# Nanobody designs against an Oscillospiraceae HPr protein

The target is an HPr family phosphocarrier protein from an Oscillospiraceae bacterium.

Target sequence: MICNNKYLYKIELVTAADVLEFVRIATKCGYPVTLVNGNRRLNAKSILGVSMARAAWDEMYVETDFNCYFEFEKFIR

Starting nanobody, numbered sequentially along the chain: QVQLVETGGGSVQAGDSLTLSCAASERISDDYLVGWYRQVPGKEREPVAALFLDIDFPNYADSVEGRFTISRDNAKNTMYLRMSSLKPEDTAVYYCAAFDQSRRSRKIQYWGQGTQVTVSS

The predicted pose of the binder on its target:
Amino acid sequence: MICNNKYLYKIELVTAADVLEFVRIATKCGYPVTLVNGNRRLNAKSILGVSMARAAWDEMYVETDFNCYFEFEKFIR
Amino acid sequence: QVQLVETGGGSVQAGDSLTLSCAASERISDDYLVGWYRQVPGKEREPVAALFLDIDFPNYADSVEGRFTISRDNAKNTMYLRMSSLKPEDTAVYYCAAFDQSRRSRKIQYWGQGTQVTVSS
């Protein structure tokens, strides 16, 4: 009954500049972009949210309804 | 070990301003993210403002943007949250925090004990 396909890529944001660039790219997307870690989810278009996830989470994944590999390729690990 | 101490909380009327201070017991590395959280009883702590120390870049929750300003005095090891145009919904215990972002070790977090801000209508 579940018919949605989600794209999920593991990412790393090494510096504060990576956070700013990641959010800039996500904001230009015409679709929702979510940062996930297990059950934890936040809006990837939020600088504050992404900043706090980078500080607190051991690993992060970007989740979207559309294939976003090219847009986020520099952060994918 | 870094100790963080908040001061400047109090009771004010809607529309008033307050400035919170967070003094650190020793210098905090520019590799840290510093910021302010708040907590209303019965809810989880929520982030309010954060500052990337290495690039001196502030960021804010949508609910406070344009009203609150985070800053740091490098010489005093003190971080500030200037709150203006305060609203009753800003009533909370405010915590300062510092987070190690180095990724070389376990995530290290330092928290203050909190300061109460109460805004009456």
């Amino acid at each position: 009954m579940i018919c949605n396909n989600k794209y999920l890529y593991k990412i790393e944001l090494v510096t504060a500049a990576d956070v700013l660039e990641f959010v800039r790219i996500a904001t230009k997307c015409g679709y929702p972009v979510t940062l996930v870690n297990g059950n934890r989810r936040l809006n990837a278009k939020s600088i504050l949210g992404v900043s706090m996830a980078r500080a607190a989470w051991d690993e992060m994944y970007v989740e979207t309804d559309f294939n976003c590999y090219f847009e986020f390729e520099k952060f994918i690990r | 070990q870094v100790q963080l101490v908040e001061t400047g909380g109090g009771s004010v009327q809607a529309g008033d301003s307050l400035t919170l201070s967070c003094a650190a017991s020793e210098r905090i590395s520019d590799d840290y993210l510093v910021g302010w959280y708040r907590q209303v009883p019965g809810k989880e702590r929520e982030p309010v403002a954060a500052l990337f120390l290495d690039i001196d870049f502030p960021n804010y929750a949508d609910s406070v943007e344009g009203r609150f300003t985070i800053s740091r005095d490098n010489a005093k090891n003190t971080m500030y949250l200037r709150m203006s145009s305060l609203k009753p919904e800003d009533t909370a215990v405010y915590y300062c925090a510092a987070f190690d972002q180095s990724r070389r070790s376990r995530k290290i977090q330092y928290w203050g004990q909190g300061t109460q801000v109460t805004v009456s209508s």

All structures and binding effects described here are computed predictions, not measurements.

## 1. F52L/D54E

In the binder's CDR2, Phe52 rests against target Ala16, Val19 and Ser51, while Asp54 only grazes Ala16. Predicted engagement of the target strengthens with F52L/D54E, and this design becomes the baseline.

Leu52 keeps only Ala16, and binder Phe99 loses target Met52. Glu54, however, lies against Ala16, hydrogen-bonds to its backbone and forms a salt bridge with target Arg54. The longer acid's reach plausibly outweighs the lost packing, though neither replacement is tested alone.

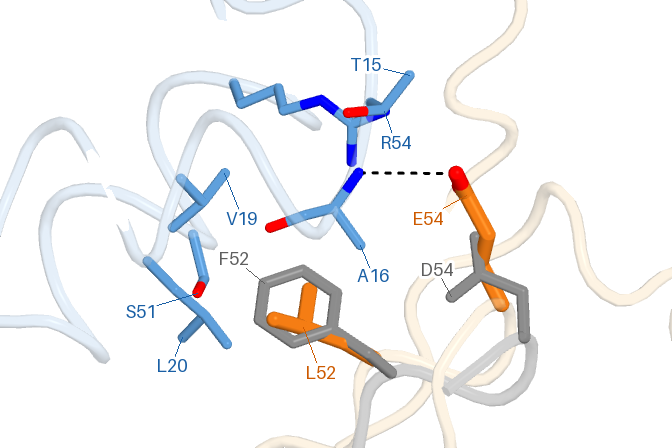
F52L/D54E near target Ala16, Val19, Ser51 and Arg54, with old side chains gray, new ones orange and target residues blue. Here and below, any dashes link polar atoms that lie close in one sampled model; the discussion ignores those that don't recur across predictions.

## 2. F57R/F99W

Binder Phe57 (CDR2) covers target Leu20 and Ile47, and Phe99 (CDR3) meets Ala55. The predicted outcome for engagement is a large loss.

The model cannot place this binder reliably. Arginine would bring charge to a nonpolar patch and tryptophan may crowd Ala55, so either could be responsible.

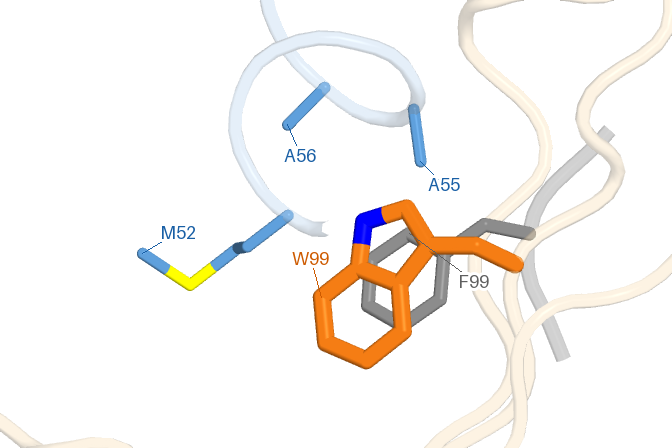
F99W beside target Met52, Ala55 and Ala56.

## 3. Q101G/R103G

Both positions are in CDR3, where Gln101 touches target Ala55 and Arg103 has no lasting contact. The binder carrying Q101G/R103G underperforms the baseline in predicted binding.

Gly101 gives up Ala55 but makes a backbone hydrogen bond to target Arg54, and Gly103 brushes Glu12 and Val14. The glycines may make the loop more flexible and costlier to order on binding.

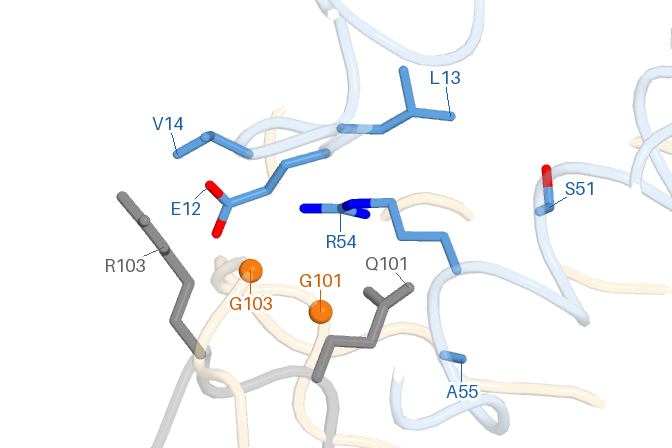
Q101G/R103G with target Glu12, Val14, Arg54 and Ala55.

## 4. F57L/R106Y

Binder Phe57 sits on target Leu20 and Ile47, while Arg106 in CDR3 makes no regular contact. Modelled engagement by this variant weakens.

No dependable complex emerges. Leucine is hydrophobic but lacks the ring's broad face, which may matter on this patch. An effect of Tyr106 cannot be excluded.

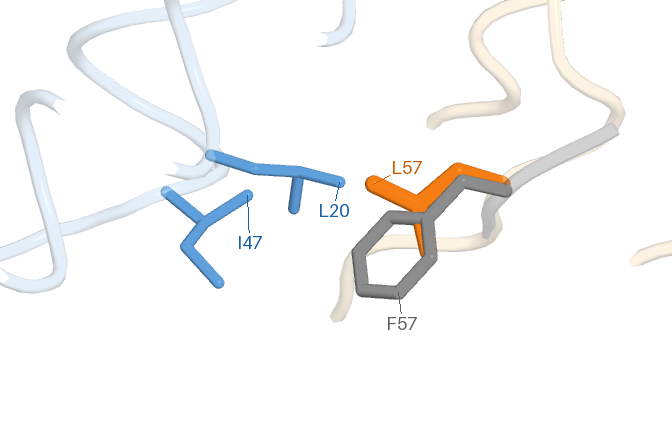
F57L next to target Leu20 and Ile47.

## 5. N59H/R106D

Asn59 in CDR2 nestles against target Ile47 and Leu48 and hydrogen-bonds to the Leu48 backbone. Binder Arg106 has no stable partner. The computed result is a steep drop in engagement.

The binding geometry is uncertain. Histidine may be unable to reproduce the small amide's hydrogen bond, and the charge reversal at 106 could also contribute.

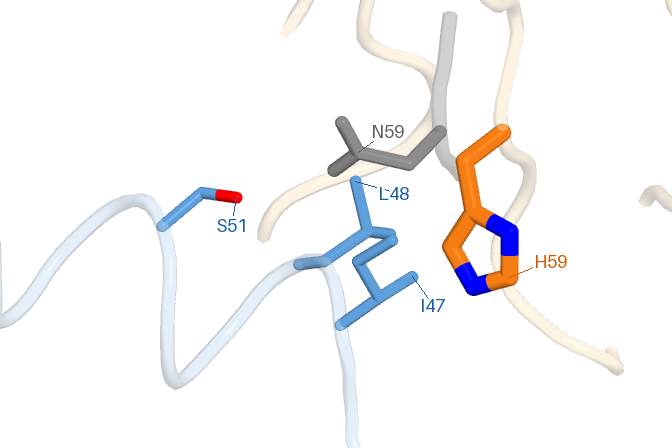
N59H near target Ile47, Leu48 and Ser51.

## 6. L33D/F57M

Leu33 in CDR1 contacts target Ser51, Met52 and Ala55, and binder Phe57 contacts Leu20 and Ile47. This design is predicted to bind less well than the baseline.

Its position on the target is unresolved. Burying aspartate against a largely nonpolar surface is probably costly, and flexible methionine may be a poor substitute for the flat ring.

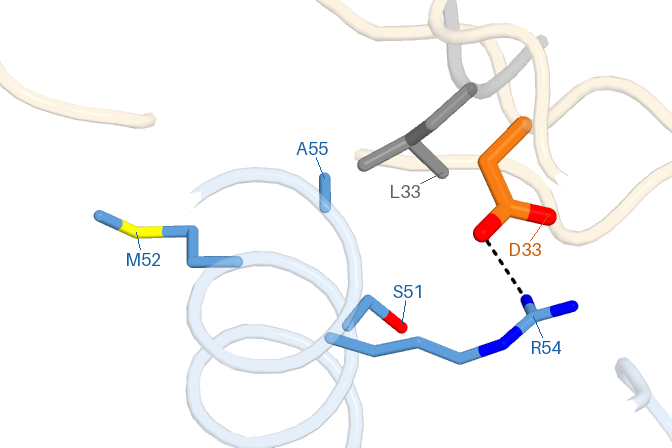
L33D among target Ser51, Met52, Arg54 and Ala55.

## 7. E54R/R106H

Binder Glu54 bonds to the backbone of target Ala16 and pairs with target Arg54, whereas binder Arg106 has no persistent contact. Predicted engagement falls sharply.

The model finds no convincing arrangement. Arginine at binder position 54 would turn a salt bridge into repulsion, a likely cause, although His106 is not assessed separately.

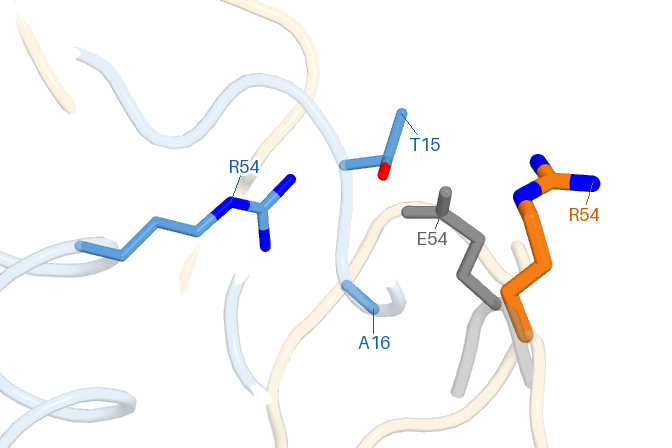
E54R facing target Thr15, Ala16 and Arg54.

## 8. L33V/I55T

Binder Leu33 lies on target Ser51, Met52 and Ala55, and Ile55 in CDR2 lies on Ala16 and Leu20. The modelled outcome is a major loss of engagement.

There is no reliable complex to inspect. Valine branches close to the backbone and may fit poorly, while threonine brings a hydroxyl to a hydrophobic contact.

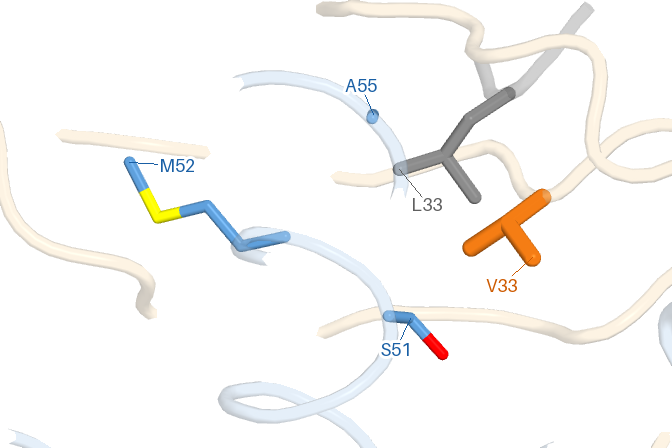
L33V with target Ser51, Met52 and Ala55.

## 9. L33G/R103I

Binder Leu33 packs against target Ser51, Met52 and Ala55, while Arg103 has no steady partner. The variant falls far short of the baseline in predicted binding.

Its placement is unclear. Glycine leaves no side chain to cover Met52 and Ala55 and could loosen CDR1. The part played by Ile103 is unknown.

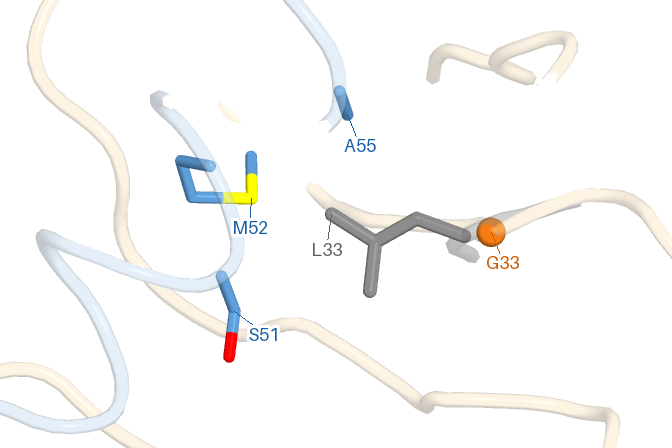
L33G opposite target Ser51, Met52 and Ala55.

## 10. N59E/R103L

Binder Asn59 touches target Ile47 and Leu48 and bonds to the latter's backbone. Arg103 again makes no lasting contact. Computed engagement declines.

The model does not settle on a binding mode. Glutamate cannot donate a hydrogen bond as asparagine can, and it puts charge beside hydrophobic residues. That may explain the decline, but Leu103 could share in it.

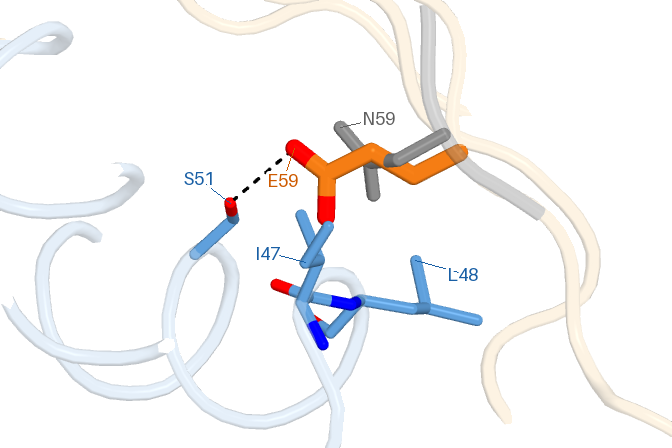
N59E beside target Ile47, Leu48 and Ser51.

## 11. I55L/N59L

Binder Ile55 meets target Ala16 and Leu20, and Asn59 combines contact with Ile47 and Leu48 with its backbone bond. The predicted effect on engagement is a loss.

Both leucines keep their predecessors' neighbors, but the hydrogen bond to Leu48 disappears and binder Phe57 loses Ile47. Hydrophobic contact alone seems insufficient at 59, though the altered shape at 55 may also count.

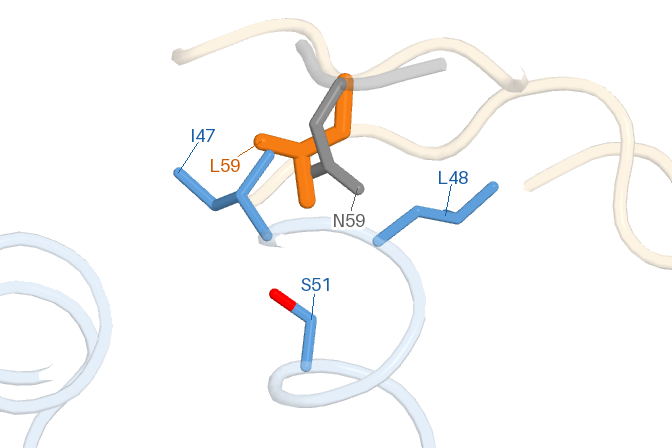
N59L against target Ile47, Leu48 and Ser51.

## 12. L52E/I108K

Binder Leu52 touches only target Ala16, and Ile108 in CDR3 has no consistent contact. This design outperforms the baseline in predicted binding and replaces it.

Glu52 retains Ala16, hydrogen-bonds to target Ser51 and takes over the salt bridge to target Arg54 from binder Glu54. Binder Phe99 regains Met52. An acid appears to use the polar groups here better than leucine does. Lys108 gains no steady partner, but an indirect contribution is possible.

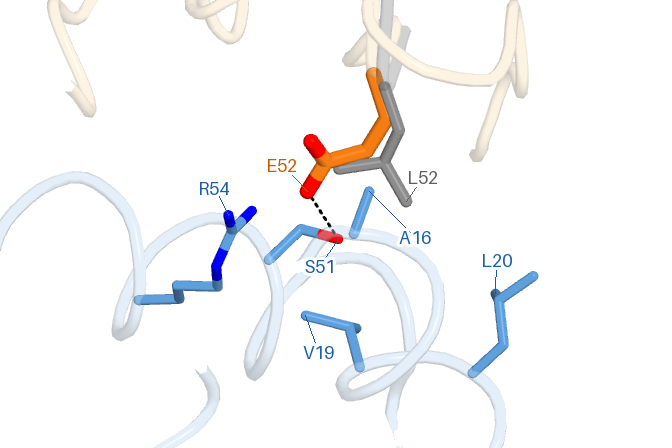
L52E among target Ala16, Val19, Ser51 and Arg54.

## 13. I55W/Q101E

Binder Ile55 rests on target Ala16 and Leu20. In the current baseline, Gln101 hydrogen-bonds to target Arg54 and touches Ala55. Predicted engagement weakens greatly.

No trustworthy complex results. Tryptophan may be too bulky for the isoleucine's site. Glu101 might be expected to attract target Arg54, but any such benefit fails to rescue the pair.

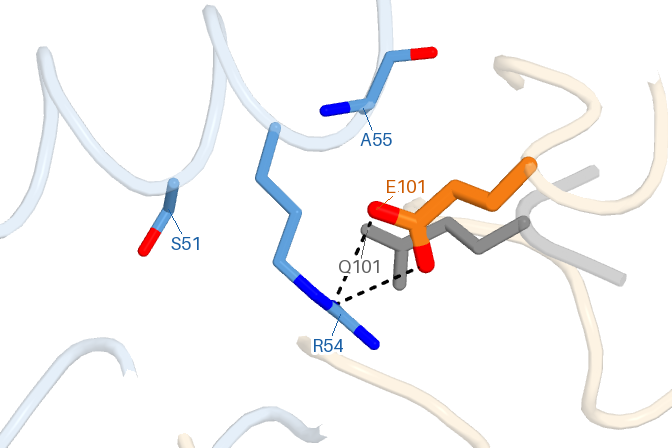
Q101E near target Ser51, Arg54 and Ala55.

## 14. E52F/F99L

Binder Glu52 engages target Ala16, Ser51 and Arg54, and Phe99 covers Met52 and Ala55. The computed outcome is a large loss of engagement.

The binder cannot be positioned with confidence. Restoring the original phenylalanine at 52 removes the group that makes the hydrogen bond and salt bridge, while leucine at 99 offers less surface. Both probably hurt.

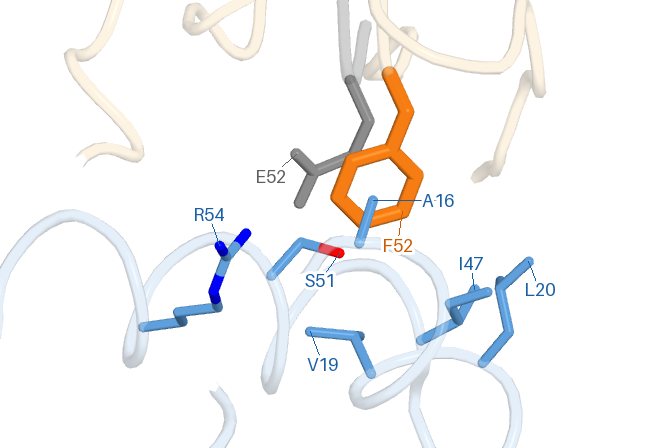
E52F with target Ala16, Val19, Ser51 and Arg54.

## 15. L33P/S105R

Binder Leu33 contacts target Ser51, Met52 and Ala55, while Ser105 in CDR3 has no regular partner. The binder carrying L33P/S105R is predicted to bind better than the baseline and is carried forward.

Pro33 keeps Met52 and Ala55 but releases Ser51, and Arg105 just reaches target Glu12. Elsewhere in CDR1, the Asp31 backbone now hydrogen-bonds to target Arg54 and Tyr32 settles against Arg54 and Ala55, while binder Gln101 loses both. Unlike aspartate, valine or glycine, proline may hold the loop in a favorable shape while preserving nonpolar contact. Its effect is not separated from that of Arg105.

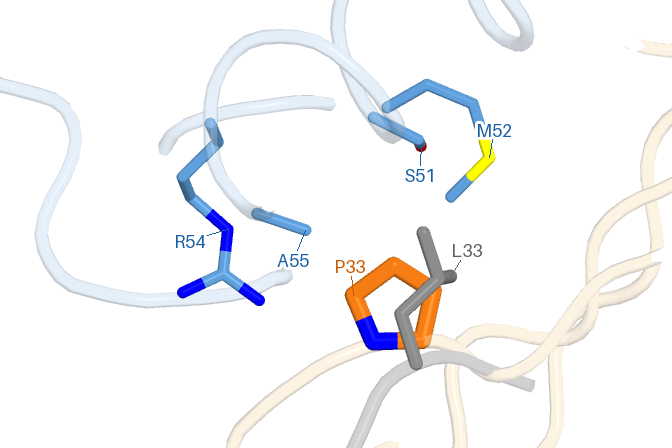
L33P beside target Ser51, Met52, Arg54 and Ala55.

## 16. Y32R/V34I

In CDR1, Tyr32 lies against target Arg54 and Ala55, and Val34 has no sustained contact. Modelled engagement by this variant drops.

Arg32 keeps Ala55 but brings its positive charge close to target Arg54, and Ile34 still has no steady partner. Repulsion in place of aromatic packing is the likeliest explanation.

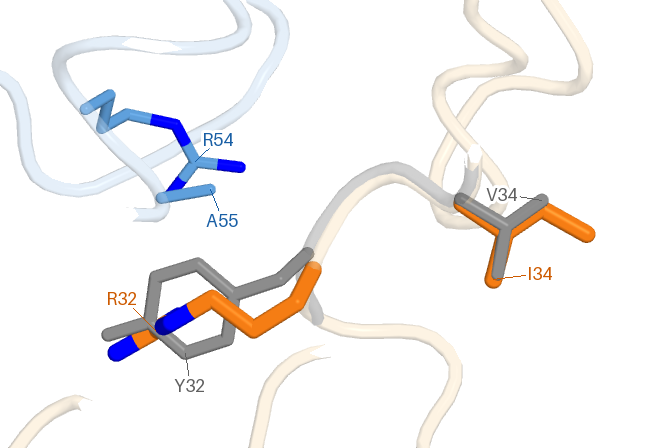
Y32R/V34I with target Arg54 and Ala55.

## The best design

Design 15 is the best overall, carrying L33P, F52E, D54E, S105R and I108K relative to the start. It is predicted to bind far better than the starting nanobody, with moderate confidence in the modelled interface.

Final sequence: QVQLVETGGGSVQAGDSLTLSCAASERISDDYPVGWYRQVPGKEREPVAALELEIDFPNYADSVEGRFTISRDNAKNTMYLRMSSLKPEDTAVYYCAAFDQSRRRRKKQYWGQGTQVTVSS

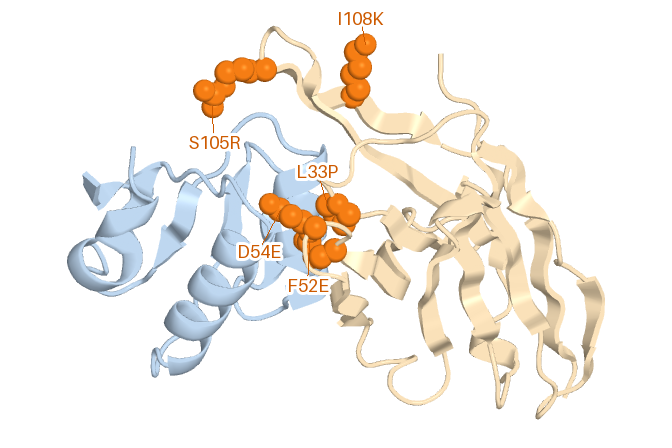
The final complex, with the target pale blue, the binder pale orange and side chains that differ from the start shown as orange spheres.

## What the target wants

The predictions favor nonpolar cover for the target's helical surface. Binder Ile55 and Phe57 span target Ala16, Leu20 and Ile47, while Pro33 and Phe99 cover Met52 and Ala55. Framework residues Tyr37 and Pro47 add contact with target Met52 and Leu48, respectively.

They also favor well-placed polar groups, especially around target Arg54. Binder Glu52 pairs with it and bonds to Ser51, Tyr32 lies against it, and the Asp31 backbone bonds to it. Binder Lys107 bonds to the Arg54 backbone and also contacts Asp58. Backbone bonds from binder Glu54 to target Ala16 and from Asn59 to Leu48 support keeping a long acid and a small amide at those positions.

The predictions argue against positive charge at binder positions 32 and 54, against aspartate, valine or glycine at 33, and against giving up Glu52, Ile55, Phe57, Asn59 or Phe99. Because every design changes a pair of residues, these preferences remain inferences about individual positions.